Designing a nanobody against methionine–tRNA ligase

How does a binder grip a surface where lysines and arginines are mixed with acidic groups and exposed hydrophobic side chains? Burying a charge costs it its surrounding water, so the binder must offer something in return. That is the problem at this site on methionine–tRNA ligase from Candidatus Kaiserbacteria bacterium RIFCSPLOWO2_01_FULL_51_21. All structures and outcomes here come from a structure prediction model, with no binding measured.

The target, possibly one domain of the enzyme: MEQEKKDLITLEDFKKVDLRIGTIRTAELVPNTDKLLRLLVDLGEEEPRQIIAGIAPFIPDPATLVGTQCVFVANMAPRELRGLVSSGMLLAARTKDGVFAFLRPTAELPVGTRLT

The starting nanobody: QVQLQESGGGLVQAGGSLRLSCAASGRTFSIEAIGWFRQAPGKEREFVATIFFFGDRTYYTDSVKGRFTISRDNAKNTVYLQMNSLKPDDTAVYYCAALLDWNTDVDDPKEYAYWGQGTQVTVSS

The two are predicted to dock like this:
């Protein structure tokens, strides 16, 4: 079965999403769940941001994320998960066959670098 | 816009089985997971199980592990909850719900964007 095709967007629509390279500074399991990681993410701002991500089932050891660069949506409206505020979204890819992967730059970039 | 319709509820004796179905229609391309929640009278809505559409990954609350199985039929946009070894404590209205963001707290009903109307499950002792 094929999924329905999404509507086309304009360049202006795409530009509404603030995509940034961020460095994960800490990563730990959220207490009382095995689904959520609490990430502190350096996006080149005054302070790292807290981002809560439902990726724990795919990451056996969260310590392996520390120091890695990934792609983040920086302008998601904040939301509360398990009493913790999440201020952004980690981008990741998955396939119908269950492969999970992060998106990473091919070269190390300054934290907060904007994608276009 | 997604519509969800539960079916399969009813009255069953303790130790028995029921199979619930959740049929999804509308703009279903956005759905990343379908979950089941239940609500007994006077209690808050409780997470039961969720199935993710990538890799059919599943997650269950502890009280149903080993007794309930969530599954889906890719061709029919339908998710099933097989409930075995039913107990009176399983009595509740069961709701299916659609999750648009897989990267979140799947136990939290506030993360689910669309909800069915519910189906009653009653387990007599």
């Amino acid at each position: 079965m094929e999924q329905e095709k999404k509507d086309l967007i304009t360049l202006e629509d795409f530009k509404k999403v603030d995509l940034r390279i961020g460095t994960i500074r800490t990563a730990e399991l959220v207490p009382n769940t095995d689904k959520l990681l609490r990430l502190l993410v350096d996006l080149g701002e005054e302070e790292p941001r807290q981002i809560i991500a439902g990726i724990a089932p795919f990451i056996p050891d969260p310590a392996t994320l520390v120091g890695t660069q990934c792609v983040f949506v920086a302008n998601m409206a904040p939301r509360e998960l398990r009493g913790l505020v999440s201020s952004g979204m980690l981008l990741a890819a998955r396939t119908k066959d269950g492969v999970f992967a992060f998106l990473r730059p091919t070269a190390e970039l300054p934290v907060g670098t904007r994608l276009t | 816009q997604v519509q969800l319709q539960e079916s399969g509820g009813g009255l069953v004796q303790a130790g028995g089985s029921l199979r619930l179905s959740c049929a999804a229609s509308g703009r279903t391309f956005s759905i990343e997971a379908i979950g089941w929640f239940r609500q007994a009278p006077g209690k808050e809505r409780e997470f039961v199980a969720t199935i993710f559409f990538f890799g059919d990954r599943t997650y269950y609350t502890d009280s149903v592990k080993g007794r309930f199985t969530i599954s889906r039929d890719n061709a029919k946009n339908t998710v099933y909850l097989q409930m075995n070894s039913l107990k009176p404590d399983d009595t509740a209205v069961y709701y299916c719900a659609a999750l648009l963001d897989w990267n979140t707290d799947v136990d939290d009903p506030k993360e689910y964007a669309y909800w069915g109307q519910g189906t009653q499950v009653t387990v007599s002792s």

Numbering runs sequentially along each chain, without an antibody scheme. Substitutions are always in the binder, whose binding loops are CDR1, CDR2 and CDR3. Each design is made from, and compared with, the best so far, called the working design.

What happens with F54->L and Y59->L in CDR2, plus E111->D in CDR3? F54 rests on target R94 and Y59 on target K35, while E111 forms a salt bridge with target R79 and touches L81. Predicted affinity falls, and the starting design stays. The complex is too uncertain to show new contacts, though these smaller side chains may fall short of their partners.

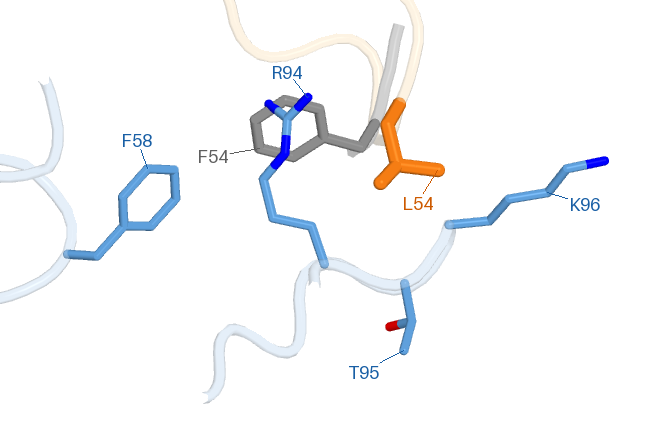
F54->L near target F58, R94 and K96, with the old side chain gray, the new one orange and target residues blue. Throughout, dashed lines are the polar contacts of just the one model drawn; the text follows the consensus of the predictions, so the two can differ.

How about F29->G, F54->H, D101->N and D105->N? F29 in CDR1 lies against target E4 and K6, and F54 against target R94. In CDR3, D101 pairs with target R79, and D105 with target R82 beside L36. Again predicted affinity falls, with no reliable placement of the binder. Lost hydrophobic surface and lost charge are both possible causes.

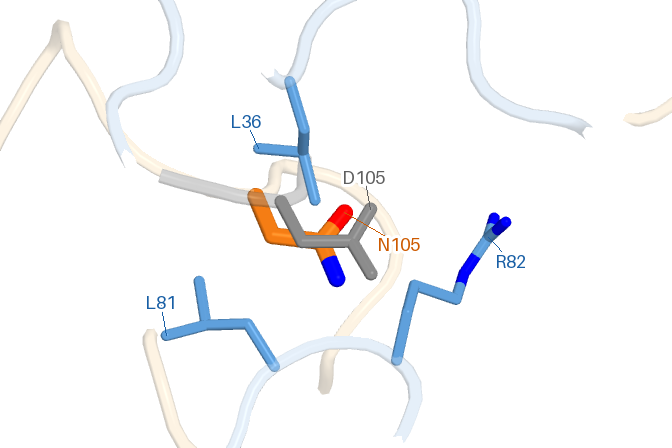
D105->N near target L36, L81 and R82.

Suppose only CDR1 changes, with F29->M and E32->G? F29 covers target E4 and K6, and E32 forms a salt bridge with target R94. The result is a fall in predicted affinity and another uncertain complex. Removing an acid beside an arginine may be costly, but its effect cannot be separated from the methionine's.

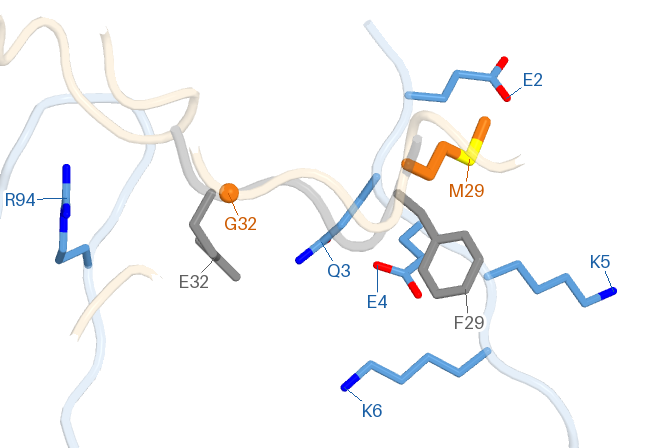
F29->M and E32->G near target E4, K6 and R94.

What follows from F54->Y, R57->L, Y59->F and V106->N? F54 meets target R94, R57 meets target F58, and both Y59 and V106 lean on target K35. Predicted affinity rises, and this becomes the working design. Y54 makes a backbone hydrogen bond to target R94 and touches K96. The other three keep their partners, with F59 also reaching target P57. Leucine plausibly suits an aromatic neighbour on a lysine-rich surface better than arginine does, though the credit belongs to the group.

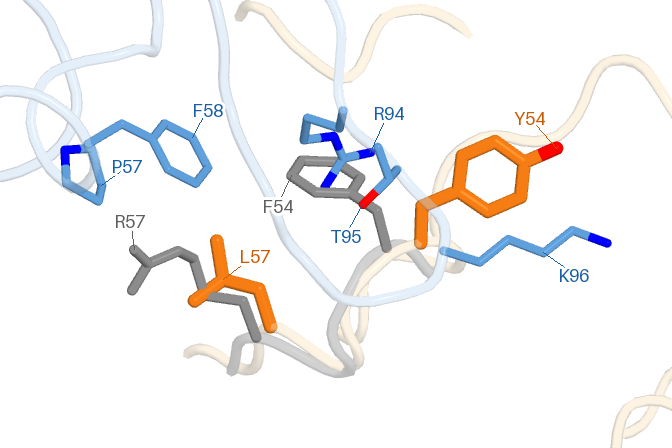
F54->Y and R57->L near target P57, F58, R94 and K96.

How do F52->V and D105->E fare? F52 in CDR2 sits against target K35 and R94, while D105 touches target L36 and pairs with R82. Predicted affinity falls, and the model cannot settle on an arrangement. The charge is unchanged, so the missing ring or the longer acid may be responsible.

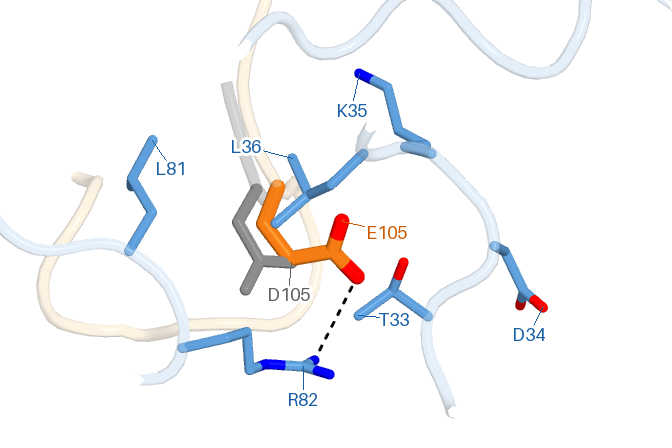
D105->E near target K35, L36, L81 and R82.

What would you expect of T28->N, F29->Y, D101->N and T104->V? T28 grazes target E4 and F29 lies on target E4 and K6. D101 and T104 hold target R79, by salt bridge and hydrogen bond respectively. Here predicted affinity falls. N28 brushes target M1 and Q3, and Y29 keeps the old contacts, but N101 and V104 only skim the surface. Losing both polar links to R79 may contribute, although neighbouring CDR3 contacts shift too.

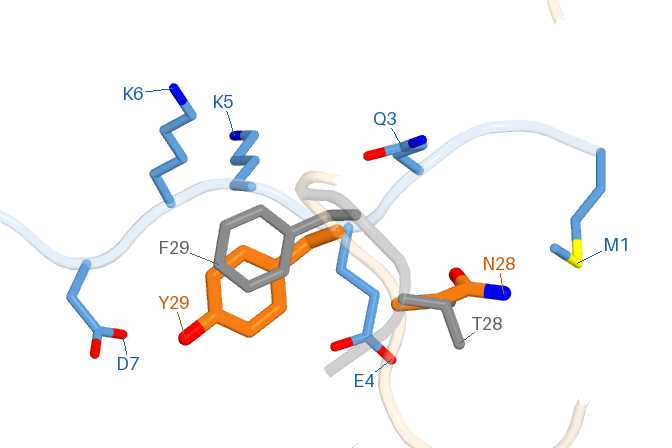
F29->Y and T28->N near target M1, Q3, E4 and K6.

And if T104->V comes with T28->R, G55->L and L57->I? T104 bonds to target R79, T28 grazes target E4, G55 makes a backbone-to-backbone hydrogen bond with target K96, and L57 touches target F58. Predicted affinity holds about level, so the working design stays. R28 finds no lasting partner, I57 keeps target F58, L55 trades its bond for contact with target G98, and the V104 backbone bonds to target K35. New bonds from Y54 to the target backbone may offset contacts lost in CDR3.

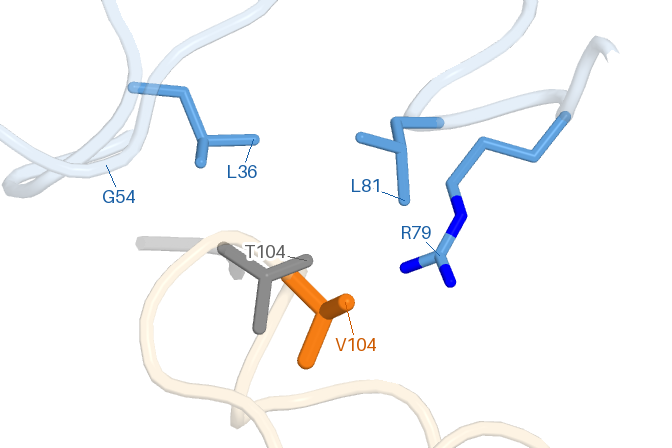
T104->V near target L36, G54, R79 and L81.

Where do F29->L, F59->W and E111->Y lead? F29 contacts target E4 and K6, F59 contacts target K35 and P57, and E111 pairs with target R79 beside L81. There is little change in predicted affinity, and none is kept. L29 holds target E4, W59 adds a hydrogen bond to target D34, and Y111 retains target L81 without the salt bridge. Gains and losses may cancel.

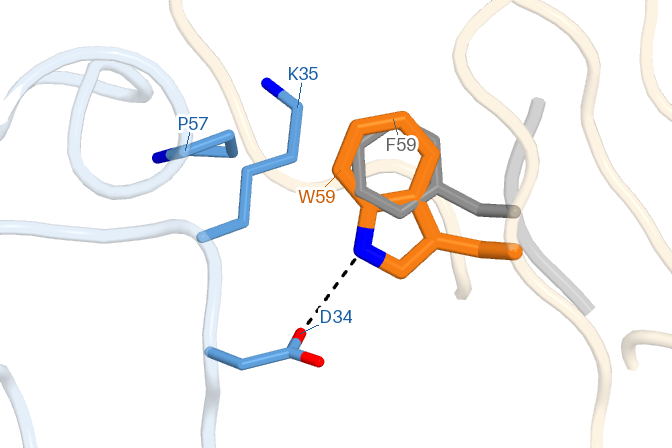
F59->W near target D34, K35 and P57.

What of F53->W with T104->S? F53 in CDR2 has no consistent partner, and T104 hydrogen-bonds to target R79. Predicted affinity rises, and both enter the working design. W53 lightly meets target M1 and Q3, while S104 keeps its bond and adds another, through its backbone, to target K35. The smaller side chain may let CDR3 settle differently, but contacts are also lost elsewhere, leaving the explanation incomplete.

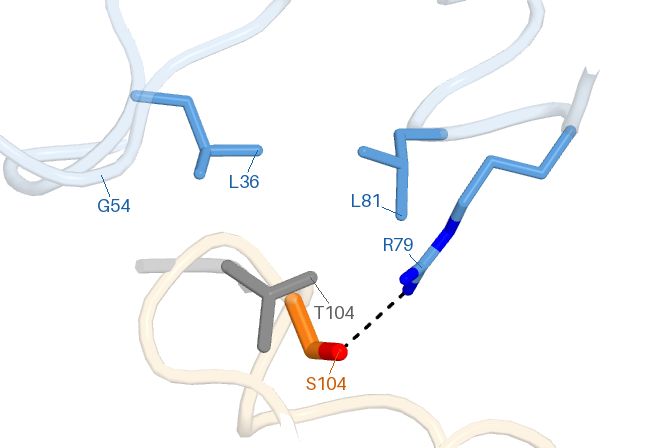
T104->S near target L36, G54, R79 and L81.

Which way do F29->R, Y54->V and G55->L take us? F29 rests on target E4 and K6, Y54 bonds to target R94 and touches K96, and G55 bonds to the backbone of that same lysine. Predicted affinity falls. R29 loses regular contact, V54 keeps only packing against target R94, and L55 meets target F58 and G98. Since G55->L was tolerated in another combination, the lost rings are the likelier cause.

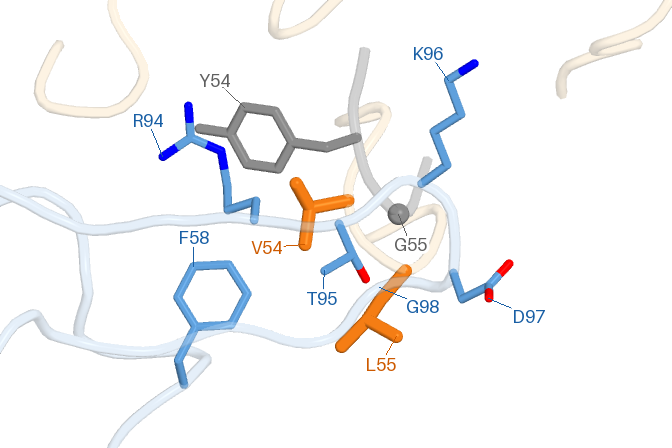
G55->L and Y54->V near target F58, R94, K96 and G98.

What does a single charge reversal in CDR3, D107->R, do? In the working design, D107 forms a salt bridge with target R82. Predicted affinity rises sharply, and the substitution is kept. R107 lies against target D34 and forms a salt bridge with it. Binder N106 gains a hydrogen bond to the same aspartate, although S104 loses its bonds. The likely lesson is that an acid among basic residues can be a valuable partner.

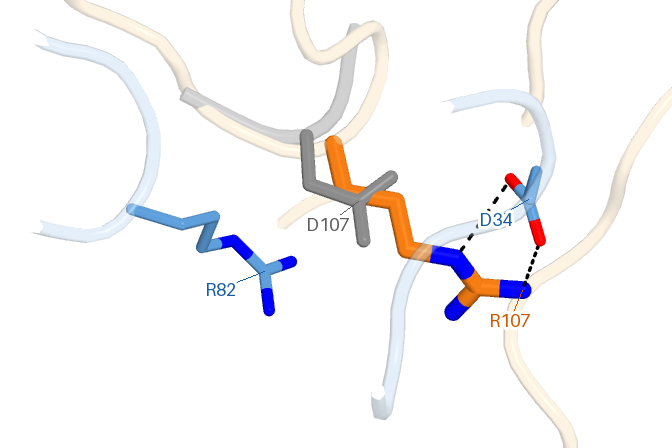
D107->R with target D34 and R82.

How does N103->D compare, given that N103 in CDR3 hydrogen-bonds to the backbone of target G54? Predicted affinity is essentially unchanged, and the working design stands. D103 keeps that bond and adds contact with target A53. Its charge finds no salt bridge, which may explain the lack of gain.

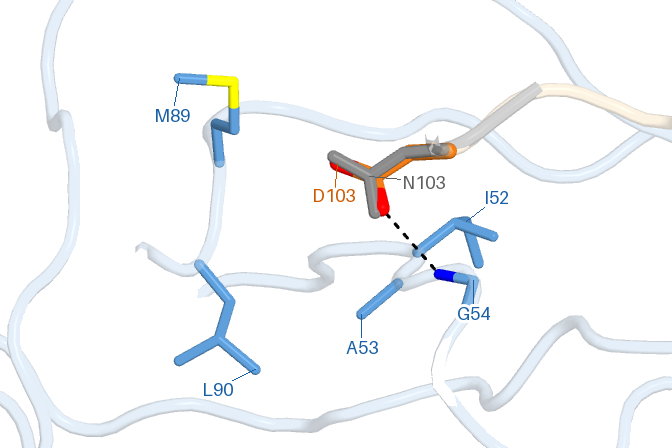
N103->D near target I52, A53, G54 and L90.

What about T28->I with another charge reversal, D101->R? T28 makes glancing contact with target E4, and D101 pairs with target R79. Predicted affinity falls steeply. No dependable complex emerges, but repulsion between R101 and target R79 is a reasonable guess, and a contribution from I28 cannot be excluded.

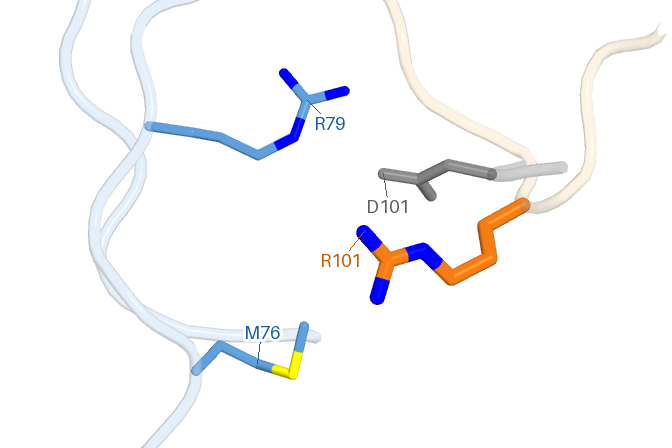
D101->R, laid onto the earlier design's pose, near target M76 and R79.

What if N103->D is paired with G26->N? N103 bonds to target G54, and G26 in CDR1 just reaches target E4. Predicted affinity stays about the same, and neither is adopted. D103 again meets target A53 and G54, while N26 has no stable contact and so appears to add little.

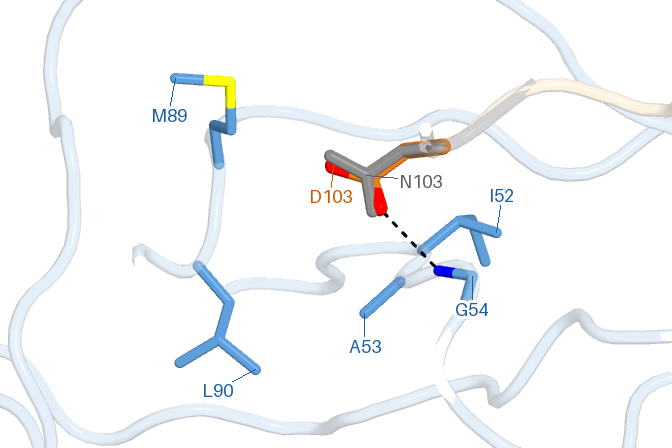
N103->D near target A53, G54, M89 and L90.

And G26->N alone, replacing the glycine that grazes target E4? Predicted affinity hardly moves, leaving the working design as it is. N26 again lacks a partner, suggesting that this position is peripheral.

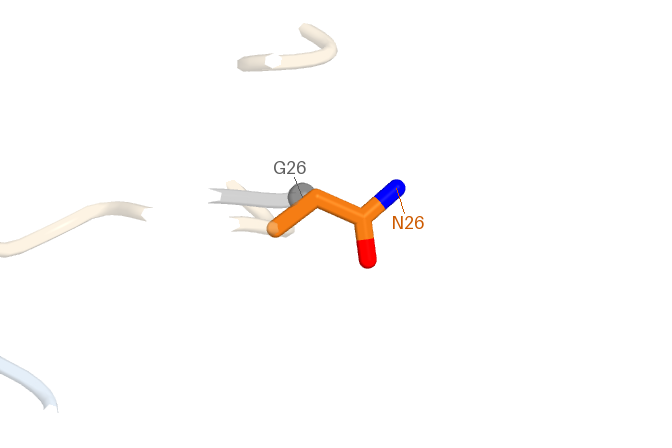
G26->N, with no target residue close enough to be drawn.

What comes of D101->N, W102->D and N103->D together? D101 pairs with target R79, W102 spreads over target K35, G54, F58 and R94, and N103 bonds to target G54. Predicted affinity rises, and all three are kept. N101 only brushes target R79, but D102 forms salt bridges with target K35 and R94. D103 meets target A53 and G54 and adds a backbone hydrogen bond to R79. The new charge pairs may outweigh the lost ring, though no design isolates W102->D.

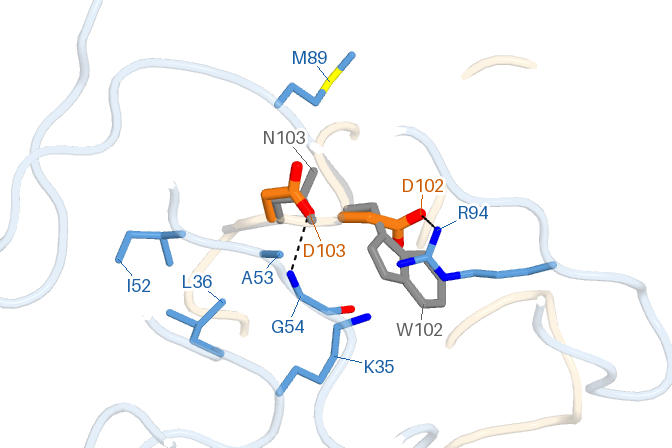
N103->D and W102->D near target K35, A53, G54 and R94.

This is the best design overall, with predicted affinity far above the start. It carries F53->W, F54->Y, R57->L, Y59->F, D101->N, W102->D, N103->D, T104->S, V106->N and D107->R.

Its sequence: QVQLQESGGGLVQAGGSLRLSCAASGRTFSIEAIGWFRQAPGKEREFVATIFWYGDLTFYTDSVKGRFTISRDNAKNTVYLQMNSLKPDDTAVYYCAALLNDDSDNRDPKEYAYWGQGTQVTVSS

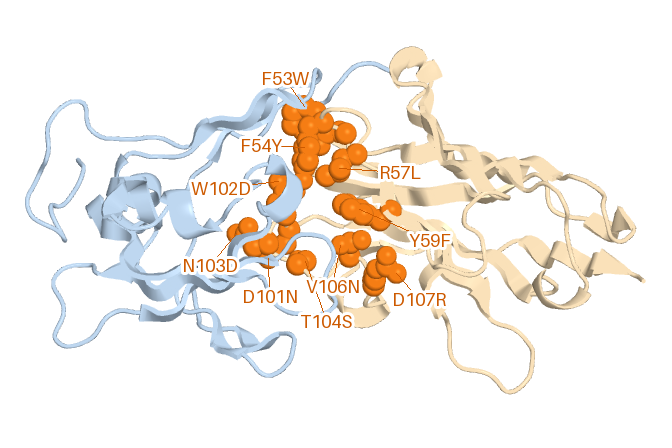
The whole final complex, with the target pale blue, the binder pale orange and side chains that differ from the start as orange spheres.

So what does this target want? The predictions favor CDR3 charges matched to their immediate neighbours. The clearest case is arginine at 107 facing target D34, the only gain traced to a single substitution, with N106 bonding alongside. The favored design also places aspartate at 102 between target K35 and R94, aspartate at 105 against target R82, and glutamate at 111 against target R79. At 103, either asparagine or aspartate holds the backbone of target G54.

In CDR2, the predictions favor aromatic side chains at 52, 53, 54 and 59, lying along target K35, R94 and K96, with a branched hydrophobic residue at 57 beside target P57 and F58. G55 supplies a backbone bond to target K96, and F29 in CDR1 covers target E4 and K6.

They argue against arginine at 101, leucine, histidine or valine at 54, and replacing E32, F52 or D105, although each warning comes from substitutions made in combination. Positions 26 and 28 sit at the margin, where no design that changes them raises predicted affinity.